Side-chain changes in a nanobody designed against cytochrome c6

The target was cytochrome c6 from Methylotuvimicrobium.

Target sequence: MSKSLKIALFSALSLTAVGVAQANDVFNKNCVACHAGGKNVMNPDKTLSSESLEKNGVNSLDAIKKLVSEGKSPMPGFASTLSKEEIESVSAYVLEQAKKGW

Starting nanobody, numbered sequentially along the chain: QVQLVESGGGLVQAGGSLRLSCAASGFTLSNSVAHWYRQAPGKEREWVAAILVANGLTHYADSVKGRFTISRDNAKNTVYLQMNSLKPEDTAVYYCNVLRLDGAIILDDYWGQGTQVTVSA

Backbone model:
Amino acid sequence: MSKSLKIALFSALSLTAVGVAQANDVFNKNCVACHAGGKNVMNPDKTLSSESLEKNGVNSLDAIKKLVSEGKSPMPGFASTLSKEEIESVSAYVLEQAKKGW
Amino acid sequence: QVQLVESGGGLVQAGGSLRLSCAASGFTLSNSVAHWYRQAPGKEREWVAAILVANGLTHYADSVKGRFTISRDNAKNTVYLQMNSLKPEDTAVYYCNVLRLDGAIILDDYWGQGTQVTVSA
């Protein structure tokens, strides 16, 4: 009984720890002033919801990476201030949060 | 009790300056983003400026860039809007909005009652 329970608990705890507690520091430092909760204060019709991302053709990792890198007025580009790895990280985060509903 | 109280509005001639304050009570601004919005008579409310309180990062609407400055004073738990080179089209009720955050998640969305700014020609 105890041996089987330990193995099952260890596996479940490992799965529950993955990704759930991770905040995205790039987003929280650079994006959240305009995009908290997946909103858009500068352009309220272009949110970061799954529906809005799909409607605007930015519902893929590559499309979001391009947008974050280059910007699109009034949103600034971040290629000179964020590394390629940071841009990938925040872009993946946006897609993940959009799927969860923010 | 959470409360946002705007102050500093008034009547000023074009070219003049005003400093608005938004004093927060009932919570600490440290994990918040603060915004100023304004609403002129017969128009929709529009976003003016933002500050991320933790790191001081600011953003401005194009119509106010170079004239307005948003800032905060953590010791006074207060956000400011310094408005310089005021124009008649800046006439509006100015609202403070504070989003209390947990990372990217909005925990609370607080609004003040507004302060009137009137800019005469």
């Amino acid at each position: 009984m105890s041996k089987s329970l330990k193995i099952a608990l260890f596996s479940a705890l490992s799965l529950t720890a993955v990704g759930v507690a991770q905040a995205n520091d790039v987003f929280n430092k650079n994006c959240v002033a305009c995009h908290a909760g997946g909103k858009n204060v500068m352009n309220p019709d272009k949110t970061l919801s799954s529906e809005s991302l799909e409607k605007n053709g930015v519902n893929s990792l590559d499309a979001i990476k391009k947008l974050v890198s280059e910007g699109k007025s009034p949103m600034p580009g971040f290629a000179s201030t964020l590394s390629k790895e940071e841009i990938e990280s925040v872009s993946a985060y946006v897609l993940e949060q959009a799927k969860k509903g923010w | 009790q959470v409360q946002l109280v705007e102050s500093g509005g008034g009547l000023v001639q074009a070219g003049g300056s005003l400093r608005l304050s938004c004093a927060a009570s009932g919570f600490t601004l440290s994990n918040s983003v603060a915004h100023w919005y304004r609403q002129a008579p017969g128009k929709e409310r529009e976003w003016v400026a933002a500050i991320l309180v933790a790191n001081g990062l600011t953003h401005y609407a194009d119509s106010v860039k170079g004239r307005f400055t948003i800032s905060r004073d953590n010791a006074k738990n207060t956000v400011y809007l310094q408005m310089n080179s005021l124009k008649p089209e800046d006439t509006a009720v100015y609202y403070c909005n504070v989003l209390r955050l947990d990372g990217a998640i909005i925990l609370d969305d607080y609004w003040g009652q507004g302060t009137q700014v009137t800019v005469s020609a």

All structures and binding effects described here were computed, and none should be taken as an experimental measurement.

The first candidate changed the binder's Leu52 to Tyr in CDR2, and Ala104 to Gly and Ile105 to Asn in CDR3. Leu52 had rested against the target's Lys29 and Val32, while Ile105 had no stable contact. Ala104 had touched the target's Phe27 and hydrogen-bonded through its backbone to Asn28 and Gly37. Together the changes were predicted to strengthen binding, and this candidate became the reference. Tyr52 extended its contacts to the target's Asn28. Gly104 kept the Gly37 bond and gained one to the target's Tyr93, while the binder's Gly103 took over the bond to Asn28. Asn105 hydrogen-bonded to the target's Gln97 and lay against Trp102. CDR3 appeared better seated, although no single change could be credited.

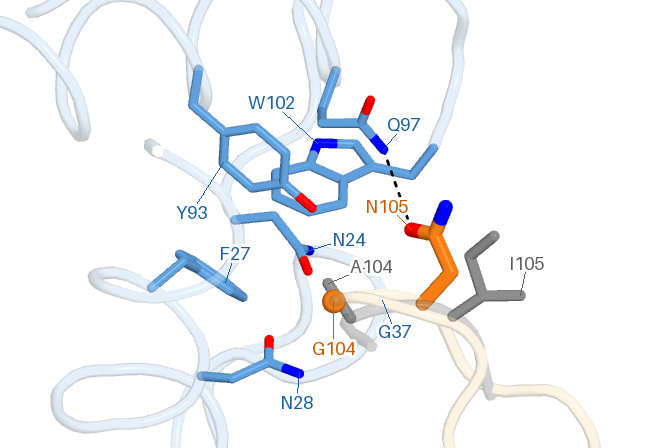
Ala104 to Gly and Ile105 to Asn, with old side chains in gray, new ones in orange and target residues, including Phe27, Gly37, Tyr93, Gln97 and Trp102, in blue. Here and below, any dashes link polar atoms that lie close in one sampled model; the text goes by what most predictions agree on, which may be fewer bonds.

The next candidate changed the binder's Asn105, the partner of the target's Gln97 and Trp102, to Arg. A large loss in binding was predicted. Arginine only grazed those residues, and the binder's Gly103 lost its bond to the target's Asn28. The long, charged side chain probably could not place its polar groups where the compact amide had sat.

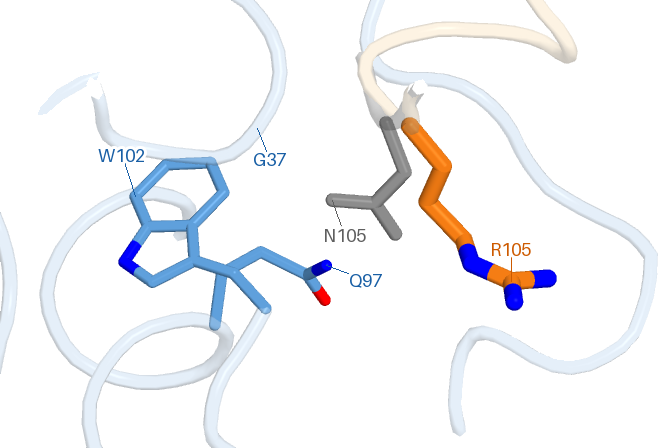
Asn105 to Arg, beside the target's Gly37, Gln97 and Trp102.

The same Asn105 was then changed to Ser, which was predicted to be deleterious, though less so than arginine. Serine made only marginal contact with the target's Gly37, Gln97 and Trp102. Being small and polar was apparently not enough, perhaps because the hydroxyl fell short of Gln97.

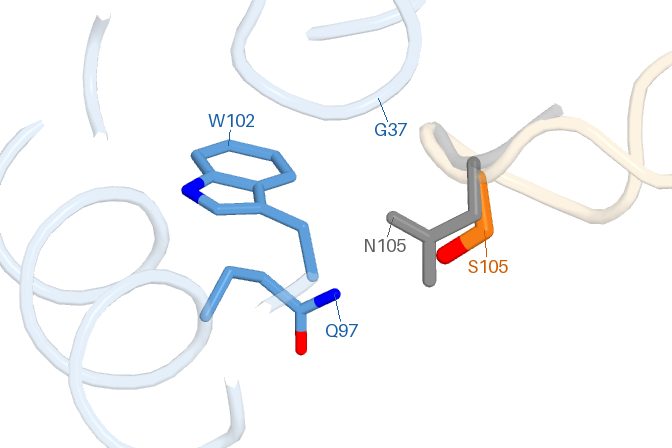
Asn105 to Ser, with the target's Gly37, Gln97 and Trp102.

The binder's Gly104, whose backbone bonded to the target's Gly37 and Tyr93, was changed to Asn. This was predicted to weaken binding greatly. Asn104 kept the Gly37 bond, hydrogen-bonded to the target's Asn24 and Tyr93, and touched Phe27. However, the neighbouring Asn105 lost its hold on the target's Gln97 and Trp102. Making room for a side chain seemed to cost more than its new contacts returned.

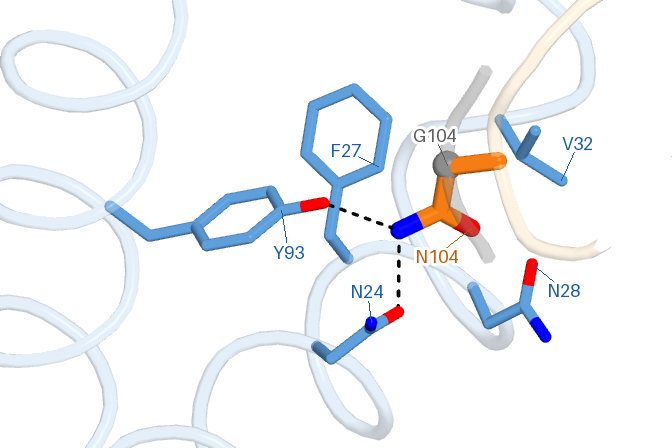
Gly104 to Asn, among the target's Asn24, Phe27, Asn28 and Tyr93.

In CDR2, the binder's Asn55 hydrogen-bonded to the backbone of the target's Lys29. Changing it to Phe gave a predicted loss. The ring found no lasting partner, and other contacts lapsed, including that of the binder's His59 with the target's Cys34. Phenylalanine cannot form the side-chain hydrogen bond, which had probably helped to hold CDR2 against the helix.

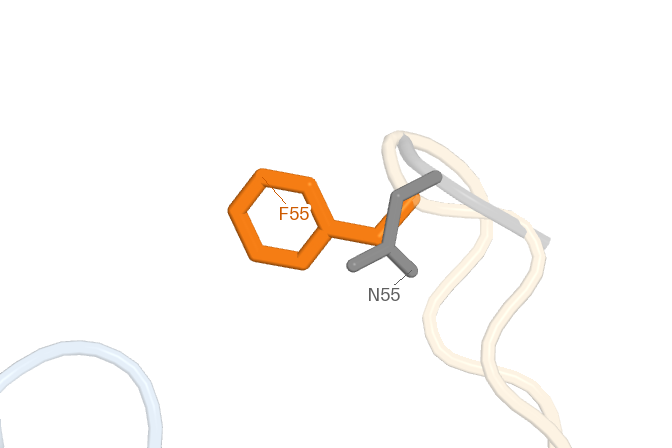
Asn55 to Phe, with the old binder laid onto the new pose and no target residue near enough to be drawn.

Another candidate changed the binder's Leu101, a CDR3 residue lying against the target's Val32, to Ile. Binding was predicted to weaken. Ile101 still met Val32, but the binder's Asn105 no longer rested on the target's Trp102. Branching closer to the backbone may have shifted the loop, though the contacts explained little.

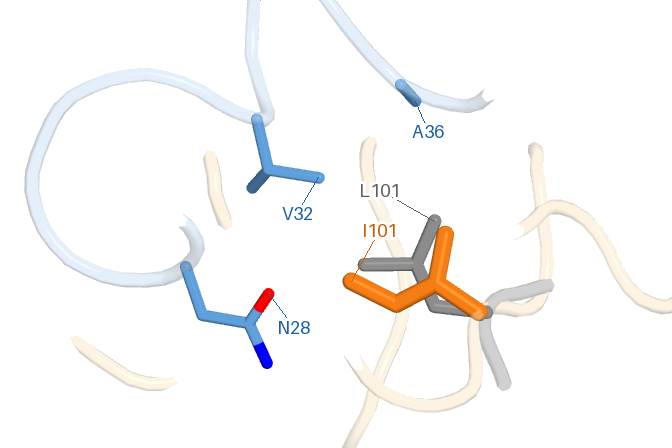
Leu101 to Ile, near the target's Asn28, Val32 and Ala36.

The binder's Asn55 was next changed to Gln, together with Gly103 to Asn. Asn55 had bonded to the backbone of the target's Lys29, and the backbone of Gly103 to the target's Asn28. The pair was predicted to be strongly deleterious. Gln55 touched Lys29 without the hydrogen bond, Asn103 bonded to the target's Asn24 instead of Asn28, and the binder's Gly104 lost its bond to the target's Tyr93. Either change could have been responsible, since each displaced a hydrogen bond involving the backbone.

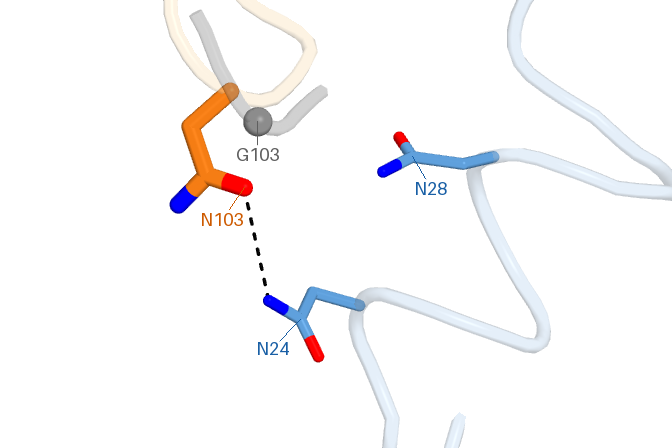
Gly103 to Asn, with the target's Asn24 and Asn28.

A further candidate combined Leu101 to Arg, Gly104 to Ser and Asp109 to Ser in the binder's CDR3. The original residues had, respectively, contacted the target's Val32, bonded to its Gly37 and Tyr93, and brushed its Lys39. The predicted loss was large. No reliable binding pose emerged, so new contacts could not be assigned. A charge beside hydrophobic Val32 and a side chain at position 104 were both plausible causes.

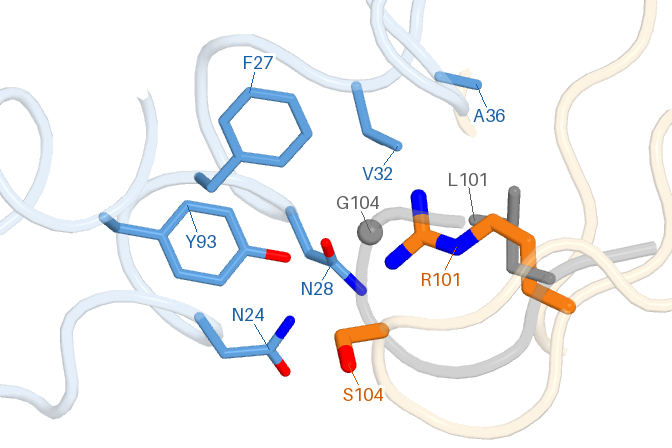
Gly104 to Ser and Leu101 to Arg, with the variant laid onto the earlier design's pose near the target's Phe27, Val32, Ala36 and Tyr93.

The binder's Gly103, with its backbone bond to the target's Asn28, was then changed on its own to Met. This was predicted to weaken binding sharply. Methionine merely skimmed the target's Asn24, Asn28 and Tyr93, and the binder's Gly104 and Asn105 lost their contacts with the target's Tyr93, Gln97 and Trp102. Like the candidate carrying Asn103, this suggested that the loop needed the small size or backbone freedom of glycine here.

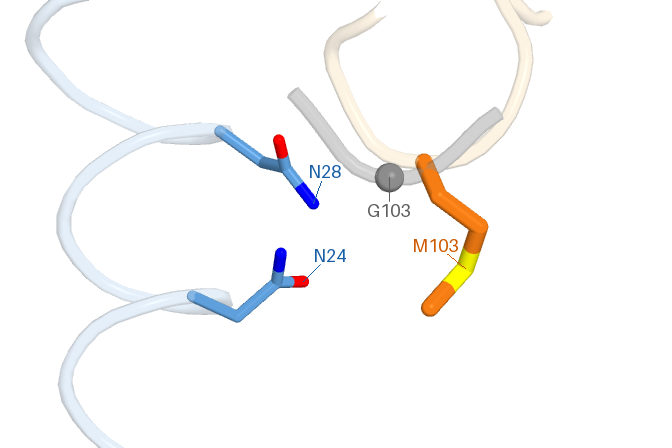
Gly103 to Met, beside the target's Asn24 and Asn28.

The following candidate changed the binder's Asp102 to Leu, Asn105 to Gly and Asp108 to Glu. Neither aspartate had a persistent contact, whereas Asn105 engaged the target's Gln97 and Trp102. The result was a large predicted loss. The nanobody adopted a different pose, with Gly105 just reaching the target's Met42 and neither Leu102 nor Glu108 engaged. Removing the amide was a likely contributor, although the other changes might have reshaped the loop.

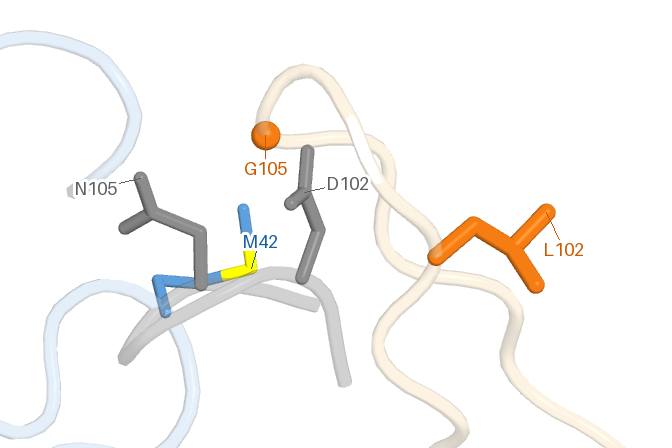
Asn105 to Gly and Asp102 to Leu, with the old binder laid onto the new pose near the target's Met42.

The binder's His59, in CDR2 against the target's Cys34, was changed to Pro. The change was predicted to be beneficial, and the candidate became the reference. Pro59 contacted the target's Ala33 as well as Cys34. Its compact, nonpolar ring probably fitted these small helical residues better than histidine, and may also have stiffened the binder's backbone.

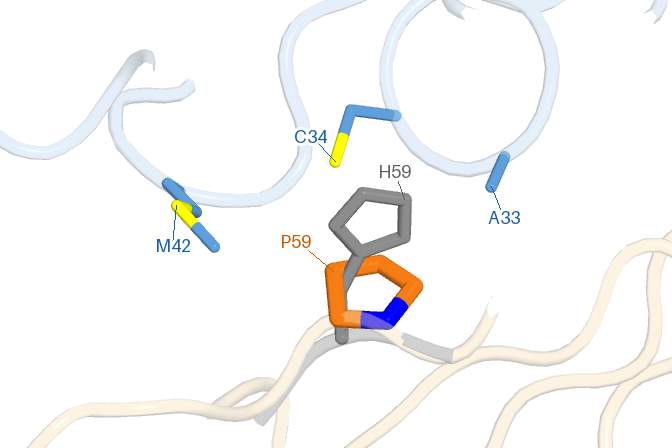
His59 to Pro, with the target's Ala33, Cys34 and Met42.

On that background, the binder's Ala54 was changed to Pro in CDR2 and Leu99 to Glu in CDR3. Ala54 had no regular contact, and Leu99 only grazed the target's Ala36. A gain in binding was predicted, and both changes were carried into the reference. Glu99 formed a salt bridge with the target's Lys39, while Pro54 remained out of steady contact. The charge pair was the more evident explanation, but an effect of proline on loop shape could not be excluded.

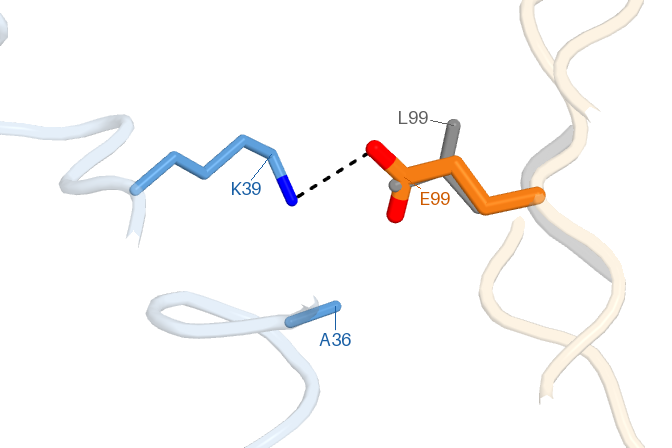
Leu99 to Glu, with the target's Ala36 and Lys39.

The next candidate changed the binder's Pro59 to His, Glu99 to Leu and Gly104 to Ala. In the reference these positions met, respectively, the target's Ala33 and Cys34, its Lys39, and its Gly37 and Tyr93. Binding was predicted to weaken considerably. His59 made only faint contacts, and the salt bridge disappeared. Ala104 touched the target's Phe27 and kept the Gly37 bond but not the one to Tyr93, while the binder's Asn105 left the target's Trp102. This resembled the disturbance seen with Asn104, though the loss could not be divided among the changes.

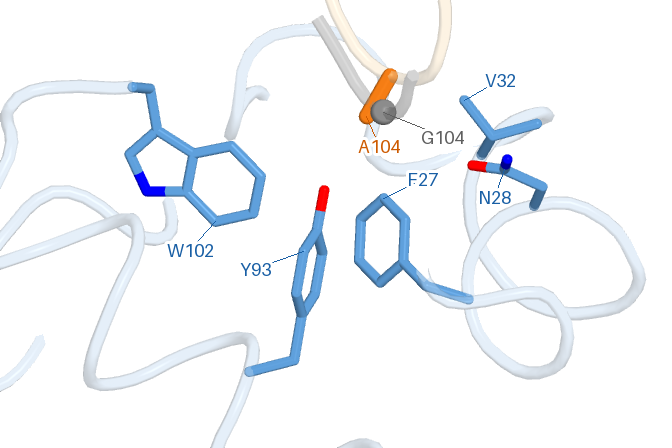
Gly104 to Ala, among the target's Phe27, Asn28, Tyr93 and Trp102.

The binder's Tyr52, which covered the target's Asn28, Lys29 and Val32, was changed to Arg. This was predicted to be deleterious. Arg52 retained only Val32, and the binder's Asn55 lost its bond to the target's Lys29. A flexible chain probably covered the helix less well than a broad ring, and its positive charge may have been unwelcome near the lysine.

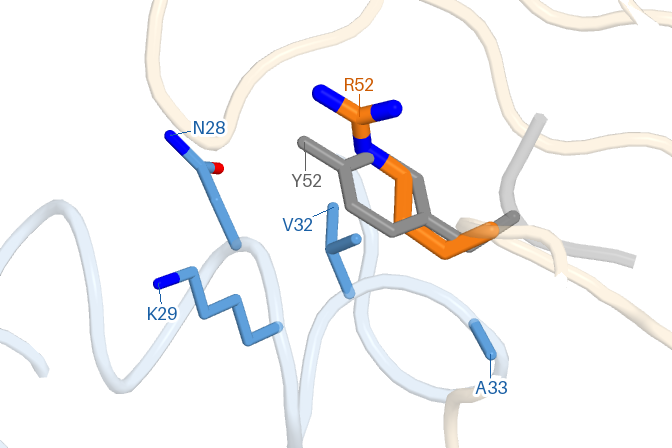
Tyr52 to Arg, beside the target's Asn28, Lys29 and Val32.

In CDR1, the binder's Val33 sat against the target's Val32 and Ala33. Changing it to Leu was predicted to weaken binding. Leu33 kept the alanine contact but lost the target's Val32, although the binder's Gly104 gained a backbone bond to the target's Asn28. The shorter valine seemed the better fit for this nonpolar patch.

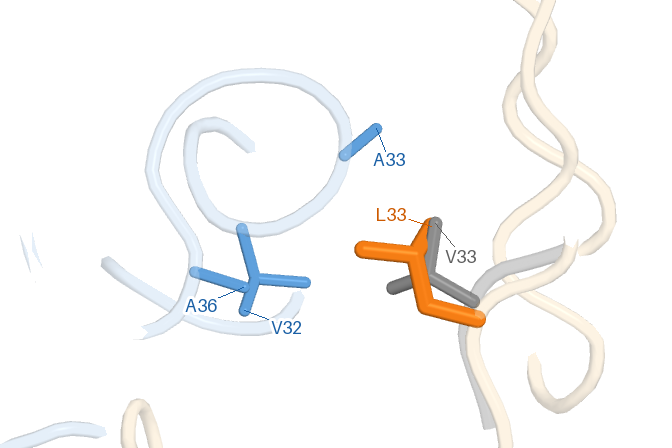
Val33 to Leu, with the target's Val32, Ala33 and Ala36.

Another candidate changed the binder's Tyr52 to Leu, Glu99 to Leu and Asn105 to Ile. Tyr52 had covered the target's Asn28, Lys29 and Val32, Glu99 had paired with its Lys39, and Asn105 had engaged its Gln97 and Trp102. The combination was predicted to be strongly deleterious. Leu52 held only Val32, Leu99 formed no salt bridge, and Ile105 scarcely reached Gln97. The binder's Gly104 remained in place in the sequence but bonded to the target's Asn28 rather than Tyr93, suggesting that this glycine alone could not seat the loop.

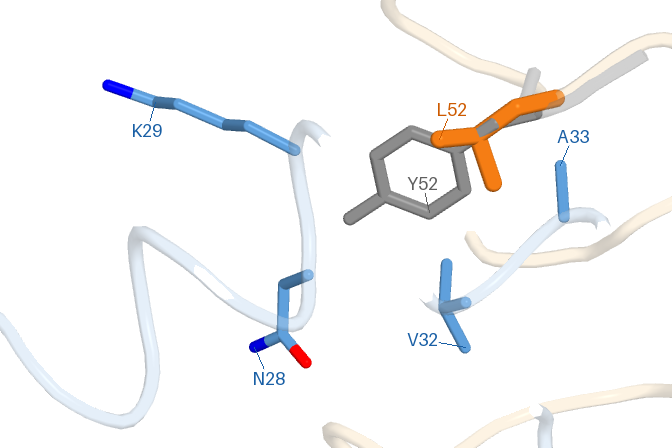
Tyr52 to Leu, near the target's Asn28, Lys29 and Val32.

The best design overall was the reference carrying Tyr52, Pro54, Pro59, Glu99, Gly104 and Asn105. Its interface was modelled with confidence, and it was predicted to bind far more strongly than the starting nanobody.

Final sequence: QVQLVESGGGLVQAGGSLRLSCAASGFTLSNSVAHWYRQAPGKEREWVAAIYVPNGLTPYADSVKGRFTISRDNAKNTVYLQMNSLKPEDTAVYYCNVERLDGGNILDDYWGQGTQVTVSA

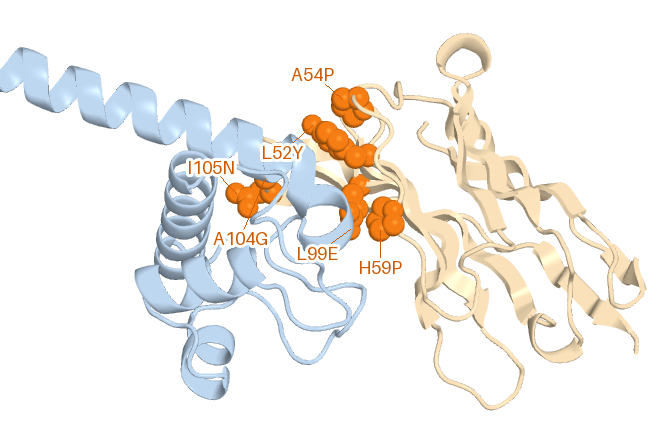
The whole final complex, with the target in pale blue, the binder in pale orange and side chains that differ from the start as orange spheres.

Along the target's helical surface from Asn28 to Cys34, the predictions favored closely fitted, uncharged binder side chains: an aromatic ring at position 52, valine at 33, proline at 59 and leucine at 101, with a short amide at 55 to bond to the backbone of the target's Lys29. The binder's Trp47 against the target's Val41 and Met42, Leu57 against its Asn30, and Ile106 against its Ala36 and Gly37 also carried the interface but were never varied.

In CDR3, the predictions favored glycines at 103 and 104, whose backbones bonded to the target's Asn28, Gly37 and Tyr93, followed by asparagine at 105 for its Gln97 and Trp102. They also favored an acidic residue at 99 opposite the target's Lys39, although this was never tested alone. They disfavored side chains at either glycine, arginine at 52 or 105, and exchanging a well-fitted residue for a near relative, such as leucine at 33 or isoleucine at 101. New hydrogen bonds brought no predicted gain when they came at the expense of the loop's existing contacts.